# An antibody Fv against a DUF5615 domain

The surface this antibody covers is a stretch of helix and several neighboring loops, where acidic side chains mix with hydrophobic ones. It belongs to a DUF5615 domain-containing protein from Nostocales.

Target sequence: MKIILDENLPRALKVYLSAYEVTTVQEQGWAGVKNGELMARIDGVYDVFITSDKNLKYQQNLTGRTIAIIELPTNRLKLLETITDKILAEVESISLGMYVQVSL

Starting Fv: VH: EVQLVESGGGLVQPGGSLRLSCAASGFTFSKYRISWVRQAPGKGLEWVSLISLVGRTYYADSVKGRFIISRDNSKNTLYLQMNSLRAEDTAVYYCARSELLTPFDVWGQGTTVTVSS VL: DIQLTQSPSFLSASVGDRVTITCRASQGSGNDLAWYQQKPGKAPKLLIYGAKFLGSGVPSRFSGSGSGTEFKLTISSLQPEDFATYYCQQKGRQLTITFGQGTRLEIK

In silico complex, binder last:
């Protein structure tokens, strides 16, 4: 199972997800790639996309995609560290094509 | 080759205990969720328990409080400690792996547990 | 807490027939529906995952469809090796797993 993190998320988040195969948009050389093109590149290649972009589901047609999306409430590491168990629980429970919002 | 092999089944009296093992090979065991699934004679499949990559455990209501799932990633082995066994626990017990988004793609051959006086 | 009901529970059909097995969920929980084939004395084998995707090595005569609360497994042209029991399975949000009661498919 392959997870890709959006470029605006702190790279330290990979430590909390170390049980999984995790990469970042930056590590793939895709920094600055717009959401439409990014979705096309990751769908069918990665299983889970994690982002803090709250507008993604309104900006992109996600119908029919296999990539599962987890929307985090913030990109601030200090706050994300207070919900690492929630993030892990959502990664453990997410389904094909699902869009899930995590709250603080 | 990817393989799961169950062992530890047998005949046990009601109220007794039994520990099942599932040995994994041919894949990175620590990266998969692993479940126990059972099938009573002539009956359908019943999920029993699951342990996640991070060690979280989940149980069917019918076994909660009596069964304990565990894993030892250093030995590539899954365990099921079964306590307070009842006649309705009589079944073939399978272990099965899953990925995050794909369900049980590899199953063992099963081990038989018979609870009878 | 999802209950899965398969219909029919038993089906008699001939080689070459097209058959459809239905799985109904008590509540919708996305597309995380799988189908398994099981022959007597053997472990189940994954056929379909994500409601519609073929498992590894599964012949193209098998297909899955549906969403929400109703899902179908279709075999387009039965082969002798397809006579077996079929189970649907769904994963809940809390990683609780439920199987349907099974559909036994026998030769006519």
């Amino acid at each position: 199972m392959k997870i890709i993190l959006d470029e605006n998320l702190p790279r330290a988040l990979k430590v909390y997800l170390s049980a999984y195969e995790v990469t970042t948009v930056q590590e793939q050389g895709w920094a600055g790639v717009k959401n439409g093109e990014l979705m096309a590149r990751i769908d069918g290649v990665y299983d889970v996309f994690i982002t803090s972009d709250k507008n993604l589901k309104y900006q992109q047609n996600l119908t029919g995609r296999t990539i599962a999306i987890i929307e985090l409430p913030t990109n601030r590491l200090k706050l994300l560290e207070t919900i690492t168990d929630k993030i892990l629980a959502e990664v453990e429970s997410i389904s094909l094509g699902m869009y899930v919002q995590v709250s603080l | 080759e990817v393989q799961l092999v169950e062992s530890g089944g047998g005949l046990v009296q009601p109220g007794g205990s039994l520990r099942l093992s599932c040995a994994a090979s041919g894949f990175t065991f620590s990266k998969y969720r692993i479940s126990w699934v059972r099938q009573a004679p002539g009956k359908g499949l019943e999920w029993v328990s699951l342990i996640s990559l991070v060690g979280r455990t989940y149980y069917a209501d019918s076994v909660k409080g009596r069964f304990i799932i565990s894993r030892d990633n250093s030995k590539n082995t899954l365990y099921l400690q079964m306590n307070s066994l009842r006649a309705e626990d009589t079944a073939v017990y399978y272990c099965a792996r899953s990925e995050l988004l794909t369900p049980f793609d590899v199953w063992g051959q099963g081990t038989t547990v018979t609870v009878s006086s | 807490d999802i209950q899965l009901t398969q219909s029919p529970s038993f089906l008699s059909a001939s080689v070459g027939d097209r058959v459809t097995i239905t799985c109904r969920a008590s509540q919708g929980s996305g597309n995380d529906l799988a189908w398994y084939q099981q022959k007597p004395g053997k472990a189940p084998k994954l056929l379909i995952y994500g409601a519609k995707f073929l498992g590894s090595g599964v012949p193209s005569r098998f297909s899955g469809s549906g969403s929400g609360t109703e899902f179908k497994l279709t075999i387009s042209s039965l082969q002798p090796e397809d006579f077996a029991t079929y189970y649907c399975q769904q994963k809940g949000r809390q990683l609780t797993i439920t199987f349907g009661q099974g559909t036994r498919l026998e030769i006519k």

Heavy-chain residues carry the prefix H:, light-chain residues L:, and target residues none; numbering is sequential along each chain. At the start, CDR-H1 and CDR-H2 gather around Glu92 on the helix, CDR-H3 lies against the Ile94 to Leu96 loop, and the light chain reaches Thr66, Glu90 and Met98.

Every structure and every change in binding here comes from computation, not experiment. Each trial mutates the best design so far, called the template, and is compared with it.

Trial 1. With isoleucine in place of L:Tyr49 and threonine in place of L:Lys91, predicted binding is weaker. The framework tyrosine has no steady target contact, while the lysine hydrogen-bonds to the backbone of Ser93. Threonine may be too short to do the same, though the variant has no reliable pose to check.

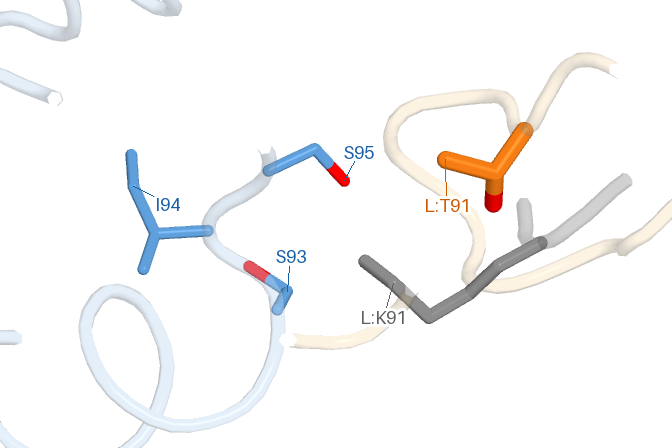
Threonine in place of L:Lys91 beside Ser93, Ile94 and Ser95, with the old side chain gray, the new one orange and the target blue. Only one of the repeated predictions is pictured each time, with dashes for its possible hydrogen bonds; some don't hold up in repeat predictions, and the text doesn't count them.

Trial 2. Alanine in place of H:Ser52, arginine in place of H:Tyr58, serine in place of L:Gly50 and tyrosine in place of L:Arg93 give a predicted loss. Both original heavy-chain residues hydrogen-bond to Glu92, and L:Arg93 forms a salt bridge with Glu90 while resting on Met98. The variant cannot be placed with confidence, plausibly because several polar partners go at once.

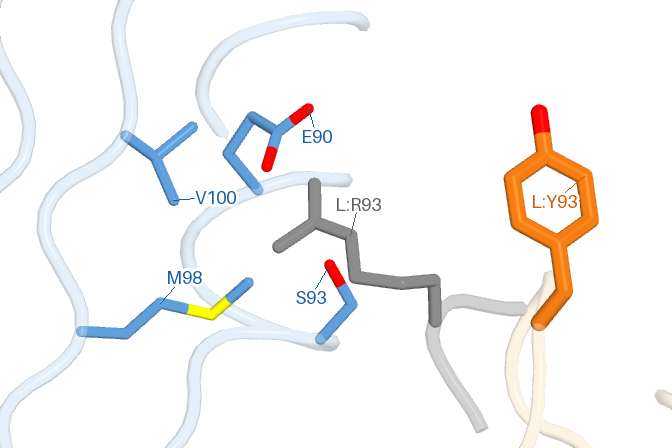
Tyrosine in place of L:Arg93, overlaid on the template's pose near Glu90 and Met98.

Trial 3. Predicted affinity is lower with alanine in place of L:Gly50 and threonine in place of L:Arg93. The glycine only grazes Leu96, and threonine has neither the charge nor the reach that arginine offers Glu90. Either mutation could be responsible, and no dependable pose emerges.

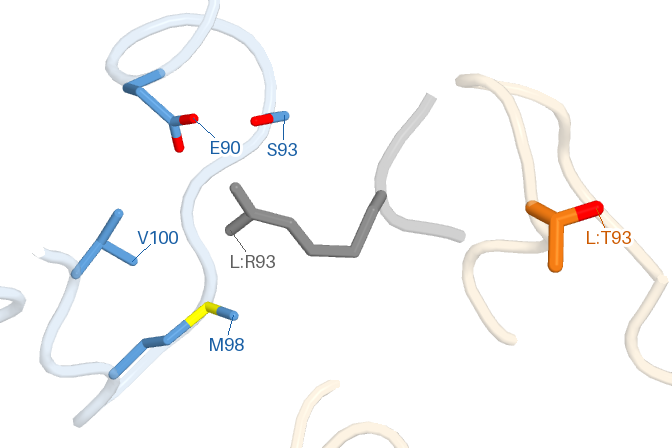
Threonine in place of L:Arg93, overlaid on the template's pose near Glu90 and Met98.

Trial 4. With proline in place of H:Leu53 and asparagine in place of H:Arg56, predicted binding is stronger. Proline keeps the packing against Ala19 and Tyr20. Asparagine gives up salt bridges to Asp85 and Glu92, but hydrogen-bonds to Glu92 and packs against it. H:Lys31 also settles onto Ala19 and Tyr20 and bonds to the Ser18 backbone. Smaller residues may let the heavy chain sit more snugly. Both mutations enter the template.

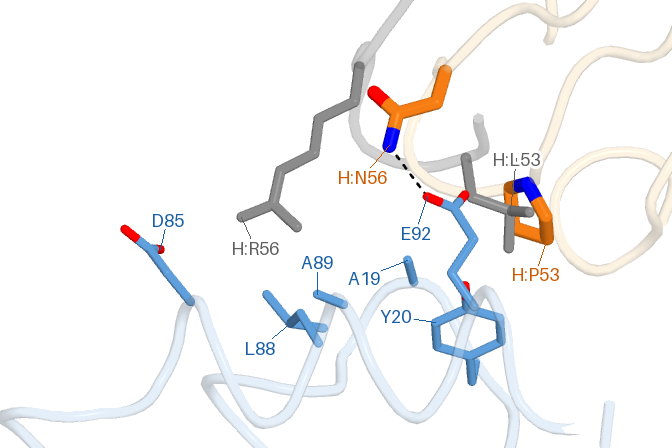
Proline in place of H:Leu53 and asparagine in place of H:Arg56, with Ala19, Tyr20, Asp85 and Glu92.

Trial 5. Isoleucine in place of both H:Ser52 and H:Asn56, lysine in place of L:Ser29 and valine in place of L:Phe53 bring a large predicted loss. The pose becomes uncertain. Two hydrogen-bond donors to Glu92 turn into hydrocarbon, probably leaving its carboxylate poorly satisfied, and valine offers Thr66 less surface than phenylalanine does.

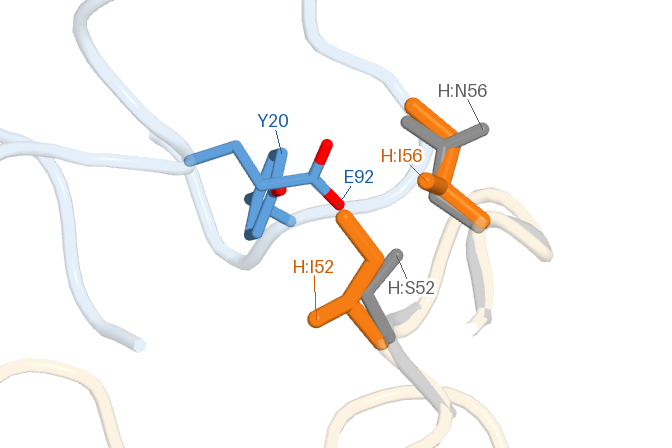
Isoleucine in place of H:Ser52 and H:Asn56, overlaid on the template's pose near Tyr20 and Glu92.

Trial 6. Predicted binding is much weaker with tyrosine in place of H:Arg33, aspartate in place of H:Tyr58 and isoleucine in place of both H:Leu100 and H:Leu101. In the template, H:Arg33 bonds to the backbone of Glu92 and H:Tyr58 to its side chain, which aspartate would probably repel. Both leucines touch Asp47 and Leu96, where isoleucine's different branching may fit poorly. No convincing pose separates these possibilities.

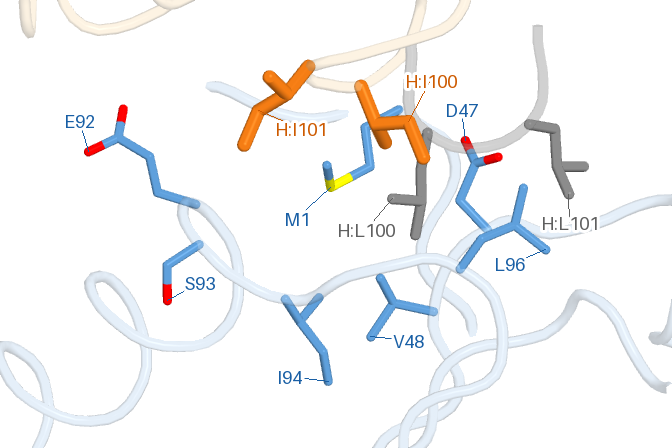
Isoleucine in place of H:Leu100 and H:Leu101, overlaid on the template's pose near Asp47, Ile94 and Leu96.

Trial 7. With leucine in place of H:Arg33 and asparagine in place of H:Leu100, predicted affinity is far lower. Leucine cannot supply arginine's hydrogen bond to the Glu92 backbone, and asparagine puts a polar amide where H:Leu100 nestles against Ile94 and Leu96. Both are plausible mismatches, although the variant's placement is unresolved.

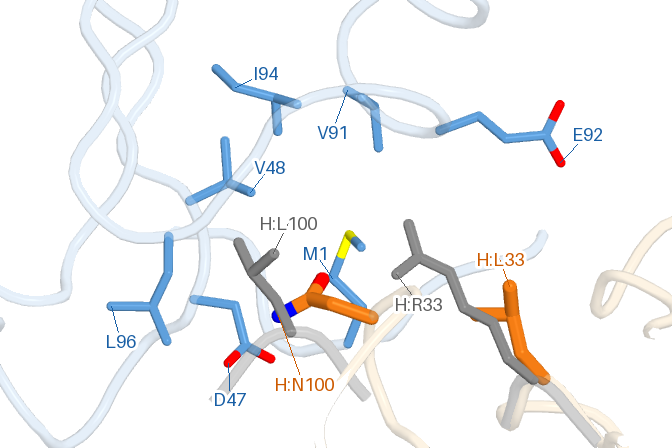
Leucine in place of H:Arg33 and asparagine in place of H:Leu100, overlaid on the template's pose near Glu92, Ile94 and Leu96.

Trial 8. Aspartate in place of H:Asn56 and tyrosine in place of L:Arg93 leave predicted binding greatly reduced. Aspartate resembles asparagine in shape but replaces a donor to Glu92 with a like charge, while tyrosine cannot form the salt bridge to Glu90. Both shifts make the binder more negative against an acidic helix, which may explain why no reliable pose appears.

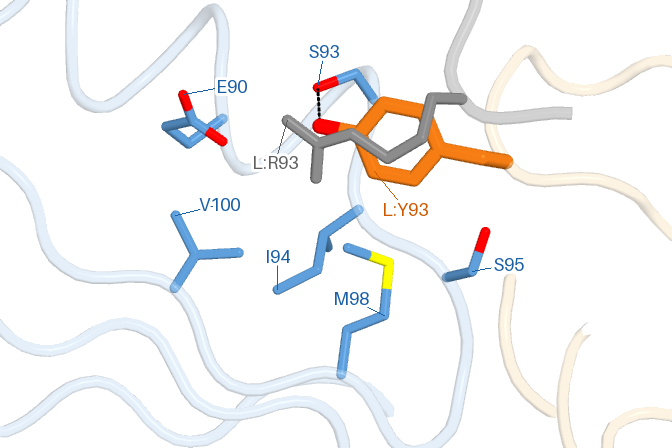
Tyrosine in place of L:Arg93, with Glu90, Ser93 and Met98.

Trial 9. Glycine in place of H:Ser30 and leucine in place of L:Gly50 produce a steep predicted loss. The original residues merely brush Ala19 and Leu96, respectively, and the variant has no trustworthy pose, so contacts explain little. Leucine may crowd the site, or glycine may loosen CDR-H1.

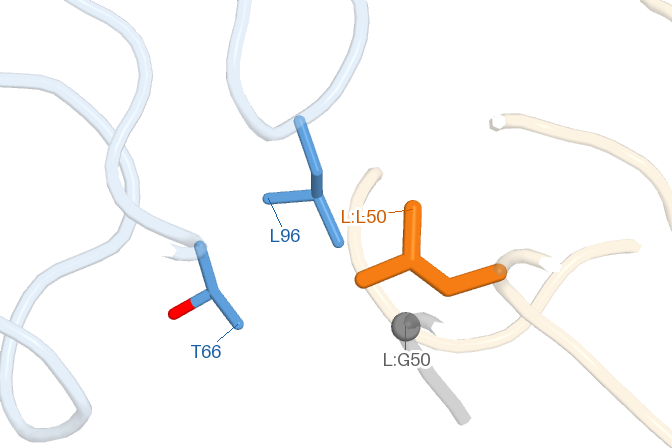
Leucine in place of L:Gly50, with Thr66 and Leu96.

Trial 10. Predicted binding is improved with leucine in place of H:Val54 and tyrosine in place of L:Asn31. Valine touches Ala19 and Tyr20; the longer leucine keeps Tyr20 and reaches Leu88 and Glu92. Tyrosine packs against Gly64 and bonds to its backbone, where asparagine has no steady contact. L:Arg93 gains a bond to Ser93, while H:Lys31 loses its packing with Ala19 and H:Leu101 with Asp47. Either extended reach could help, and both mutations are carried forward.

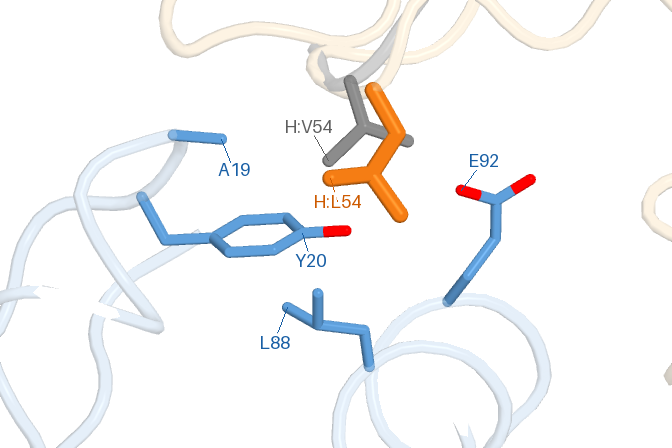
Leucine in place of H:Val54, with Ala19, Tyr20, Leu88 and Glu92.

Trial 11. With phenylalanine in place of both H:Leu54 and H:Tyr58, tyrosine in place of H:Glu99 and aspartate in place of L:Leu95, predicted binding is far weaker. The pose is undetermined, but Glu92 would lose a hydroxyl partner and gain an acidic neighbor, and a ring may be too bulky between Tyr20 and Leu88. Any benefit from removing H:Glu99, which touches Met1 but lies near the like-charged Asp47, is hidden.

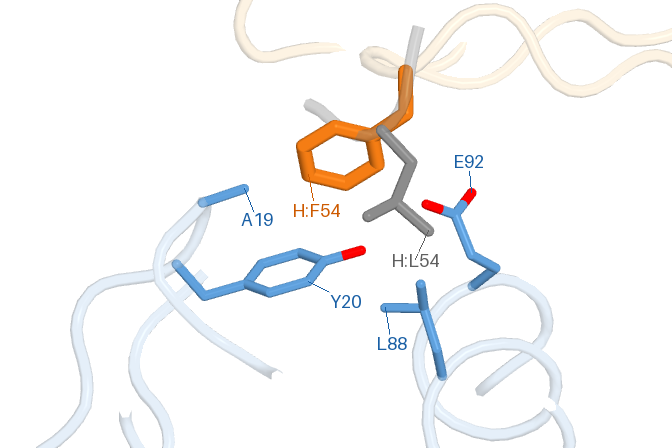
Phenylalanine in place of H:Leu54, with Tyr20, Leu88 and Glu92.

Trial 12. Arginine in place of L:Phe53 and serine in place of L:Gly92 leave predicted binding essentially unchanged. Arginine keeps the packing on Thr66, hydrogen-bonds to it, touches Gly44 and forms a salt bridge with Asp43; serine makes no steady contact. Meanwhile, H:Leu100 and L:Asp32 slip off Leu96, and H:Leu101 trades its backbone bond to Asp47 for packing. These shifts may cancel out, and the template stays.

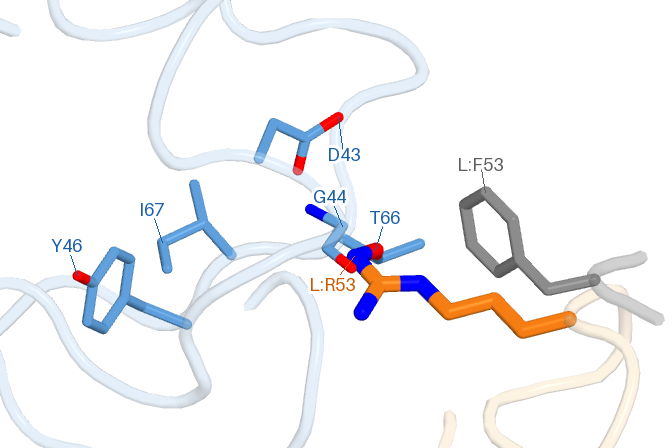
Arginine in place of L:Phe53, with Asp43, Gly44 and Thr66.

Trial 13. Predicted affinity is lower with lysine in place of H:Leu101 and arginine in place of L:Phe53. Arginine again pairs with Asp43. Leucine packs on Gly44 and bonds to Asp47 through its backbone, but lysine only skims this area. Since the arginine is tolerated in trial 12, lysine is the likelier cause.

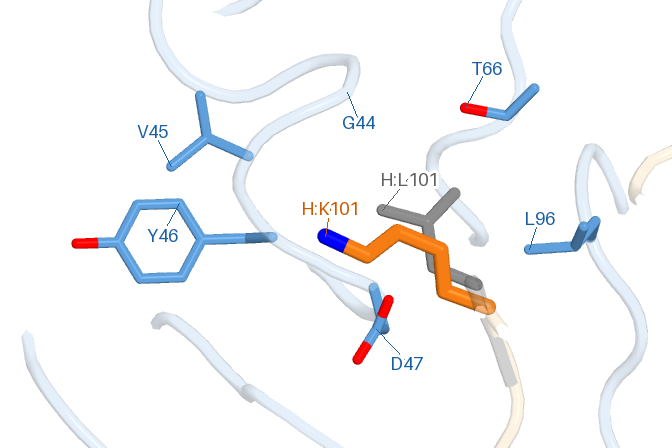
Lysine in place of H:Leu101, with Gly44, Val45, Asp47 and Leu96.

Trial 14. With arginine in place of H:Leu101 and serine in place of L:Lys52, predicted affinity is about the same. Arginine engages where lysine does not, forming a salt bridge with Asp47, bonding to the Gly44 backbone and touching Leu96. Serine, however, loses the bond from L:Lys52 to the Gly64 backbone, and L:Tyr31 also leaves Gly64. One effect may offset the other, and neither mutation is kept.

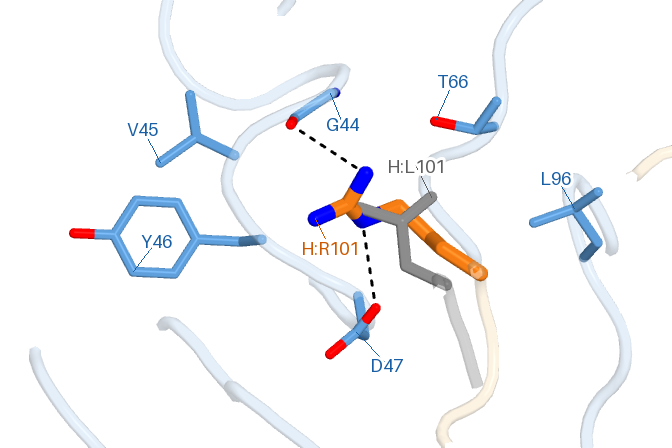
Arginine in place of H:Leu101, with Gly44, Asp47 and Leu96.

Trial 15. Histidine in place of H:Leu101, asparagine in place of L:Asp32, tryptophan in place of L:Arg93 and proline in place of L:Leu95 give a large predicted loss. The original residues contact Gly44, Leu96, Glu90 and Glu92, respectively. Tryptophan removes a charge partner and proline may reshape CDR-L3, but without a credible pose the cause stays open.

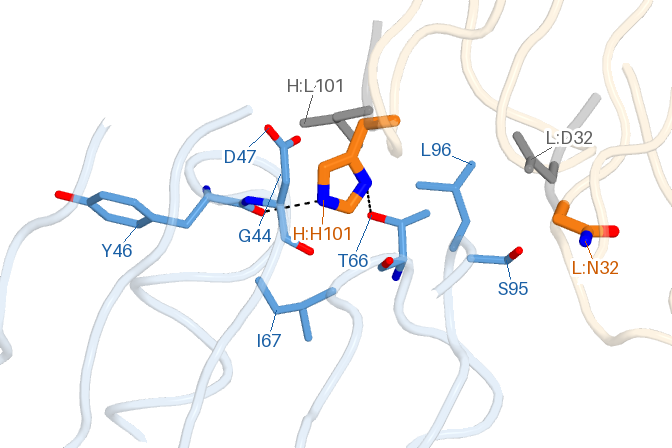
Histidine in place of H:Leu101 and asparagine in place of L:Asp32, with Gly44, Asp47 and Leu96.

Trial 16. Predicted binding is sharply reduced with asparagine in place of H:Leu54, glutamine in place of H:Leu100, leucine in place of L:Arg93 and isoleucine in place of L:Leu95. Amides replace the leucines that meet Tyr20, Leu88, Ile94 and Leu96, while Glu90 loses its arginine. The chemistry seems mismatched on both counts, and the variant finds no firm placement.

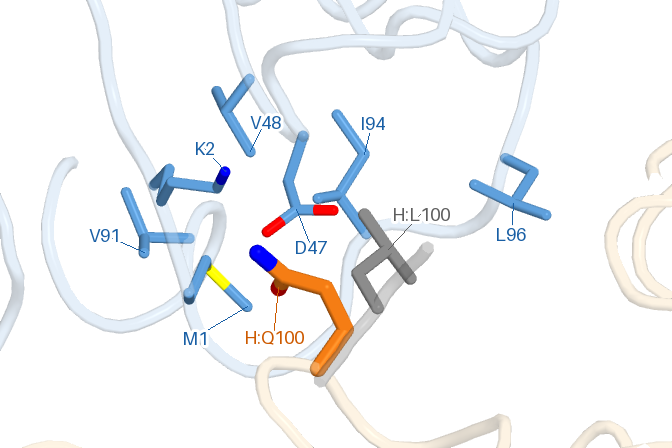
Glutamine in place of H:Leu100, overlaid on the template's pose near Met1, Asp47, Ile94 and Leu96.

Trial 17. Isoleucine in place of L:Ser29, arginine in place of both L:Phe53 and L:Thr96, and tyrosine in place of L:Ile97 yield a predicted gain. Only L:Arg53 steadily touches the target, again engaging Asp43, Gly44 and Thr66. H:Leu101 gains Val45, while L:Asp32 loses Leu96. The same arginine brings no net gain in trial 12, so contacts alone do not explain this result; the other mutations may help shape the loops. All four are kept.

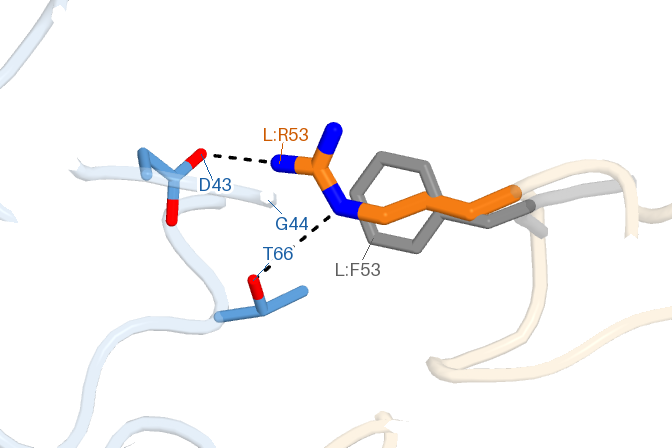
Arginine in place of L:Phe53, with Asp43, Gly44 and Thr66.

The best design overall combines the mutations of trials 4, 10 and 17. Its predicted binding is far stronger than at the start, and its interface is modelled with confidence.

Final Fv: VH: EVQLVESGGGLVQPGGSLRLSCAASGFTFSKYRISWVRQAPGKGLEWVSLISPLGNTYYADSVKGRFIISRDNSKNTLYLQMNSLRAEDTAVYYCARSELLTPFDVWGQGTTVTVSS VL: DIQLTQSPSFLSASVGDRVTITCRASQGIGYDLAWYQQKPGKAPKLLIYGAKRLGSGVPSRFSGSGSGTEFKLTISSLQPEDFATYYCQQKGRQLRYTFGQGTRLEIK

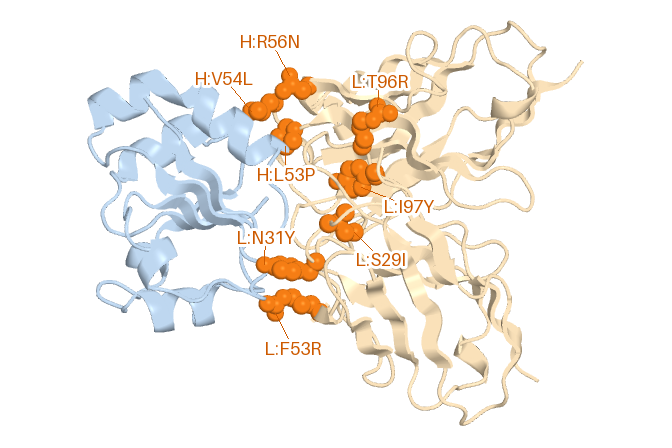
The final complex, with the target pale blue, the binder pale orange and side chains that differ from the start as orange spheres.

What does this target want? Mutations come in groups, so the preferences are inferences, but the predictions favor surrounding Glu92 with hydrogen-bond donors: H:Ser52, H:Asn56 and H:Tyr58 for its side chain, and H:Arg33 for its backbone. They favor moderately sized nonpolar residues alongside, with H:Pro53 on Ala19 and Tyr20, H:Leu54 between Tyr20 and Leu88, H:Leu100 against Ile94 and Leu96, and L:Leu95 against Glu92. H:Leu101 suits Gly44 and Val45, with arginine a possible alternative.

In the light chain, the favored design has L:Tyr31 on Gly64, L:Arg53 paired with Asp43, and L:Lys91 bonded to Ser95 and the Ile94 backbone. L:Arg93 and L:Gly50 look worth keeping, since every variant replacing either has weaker predicted binding, although the arginine's final contact is with Met98 rather than Glu90. The predictions argue against acidic residues near Glu92, stripping away its donors, polar amides at H:Leu54 or H:Leu100, and lysine in place of H:Leu101.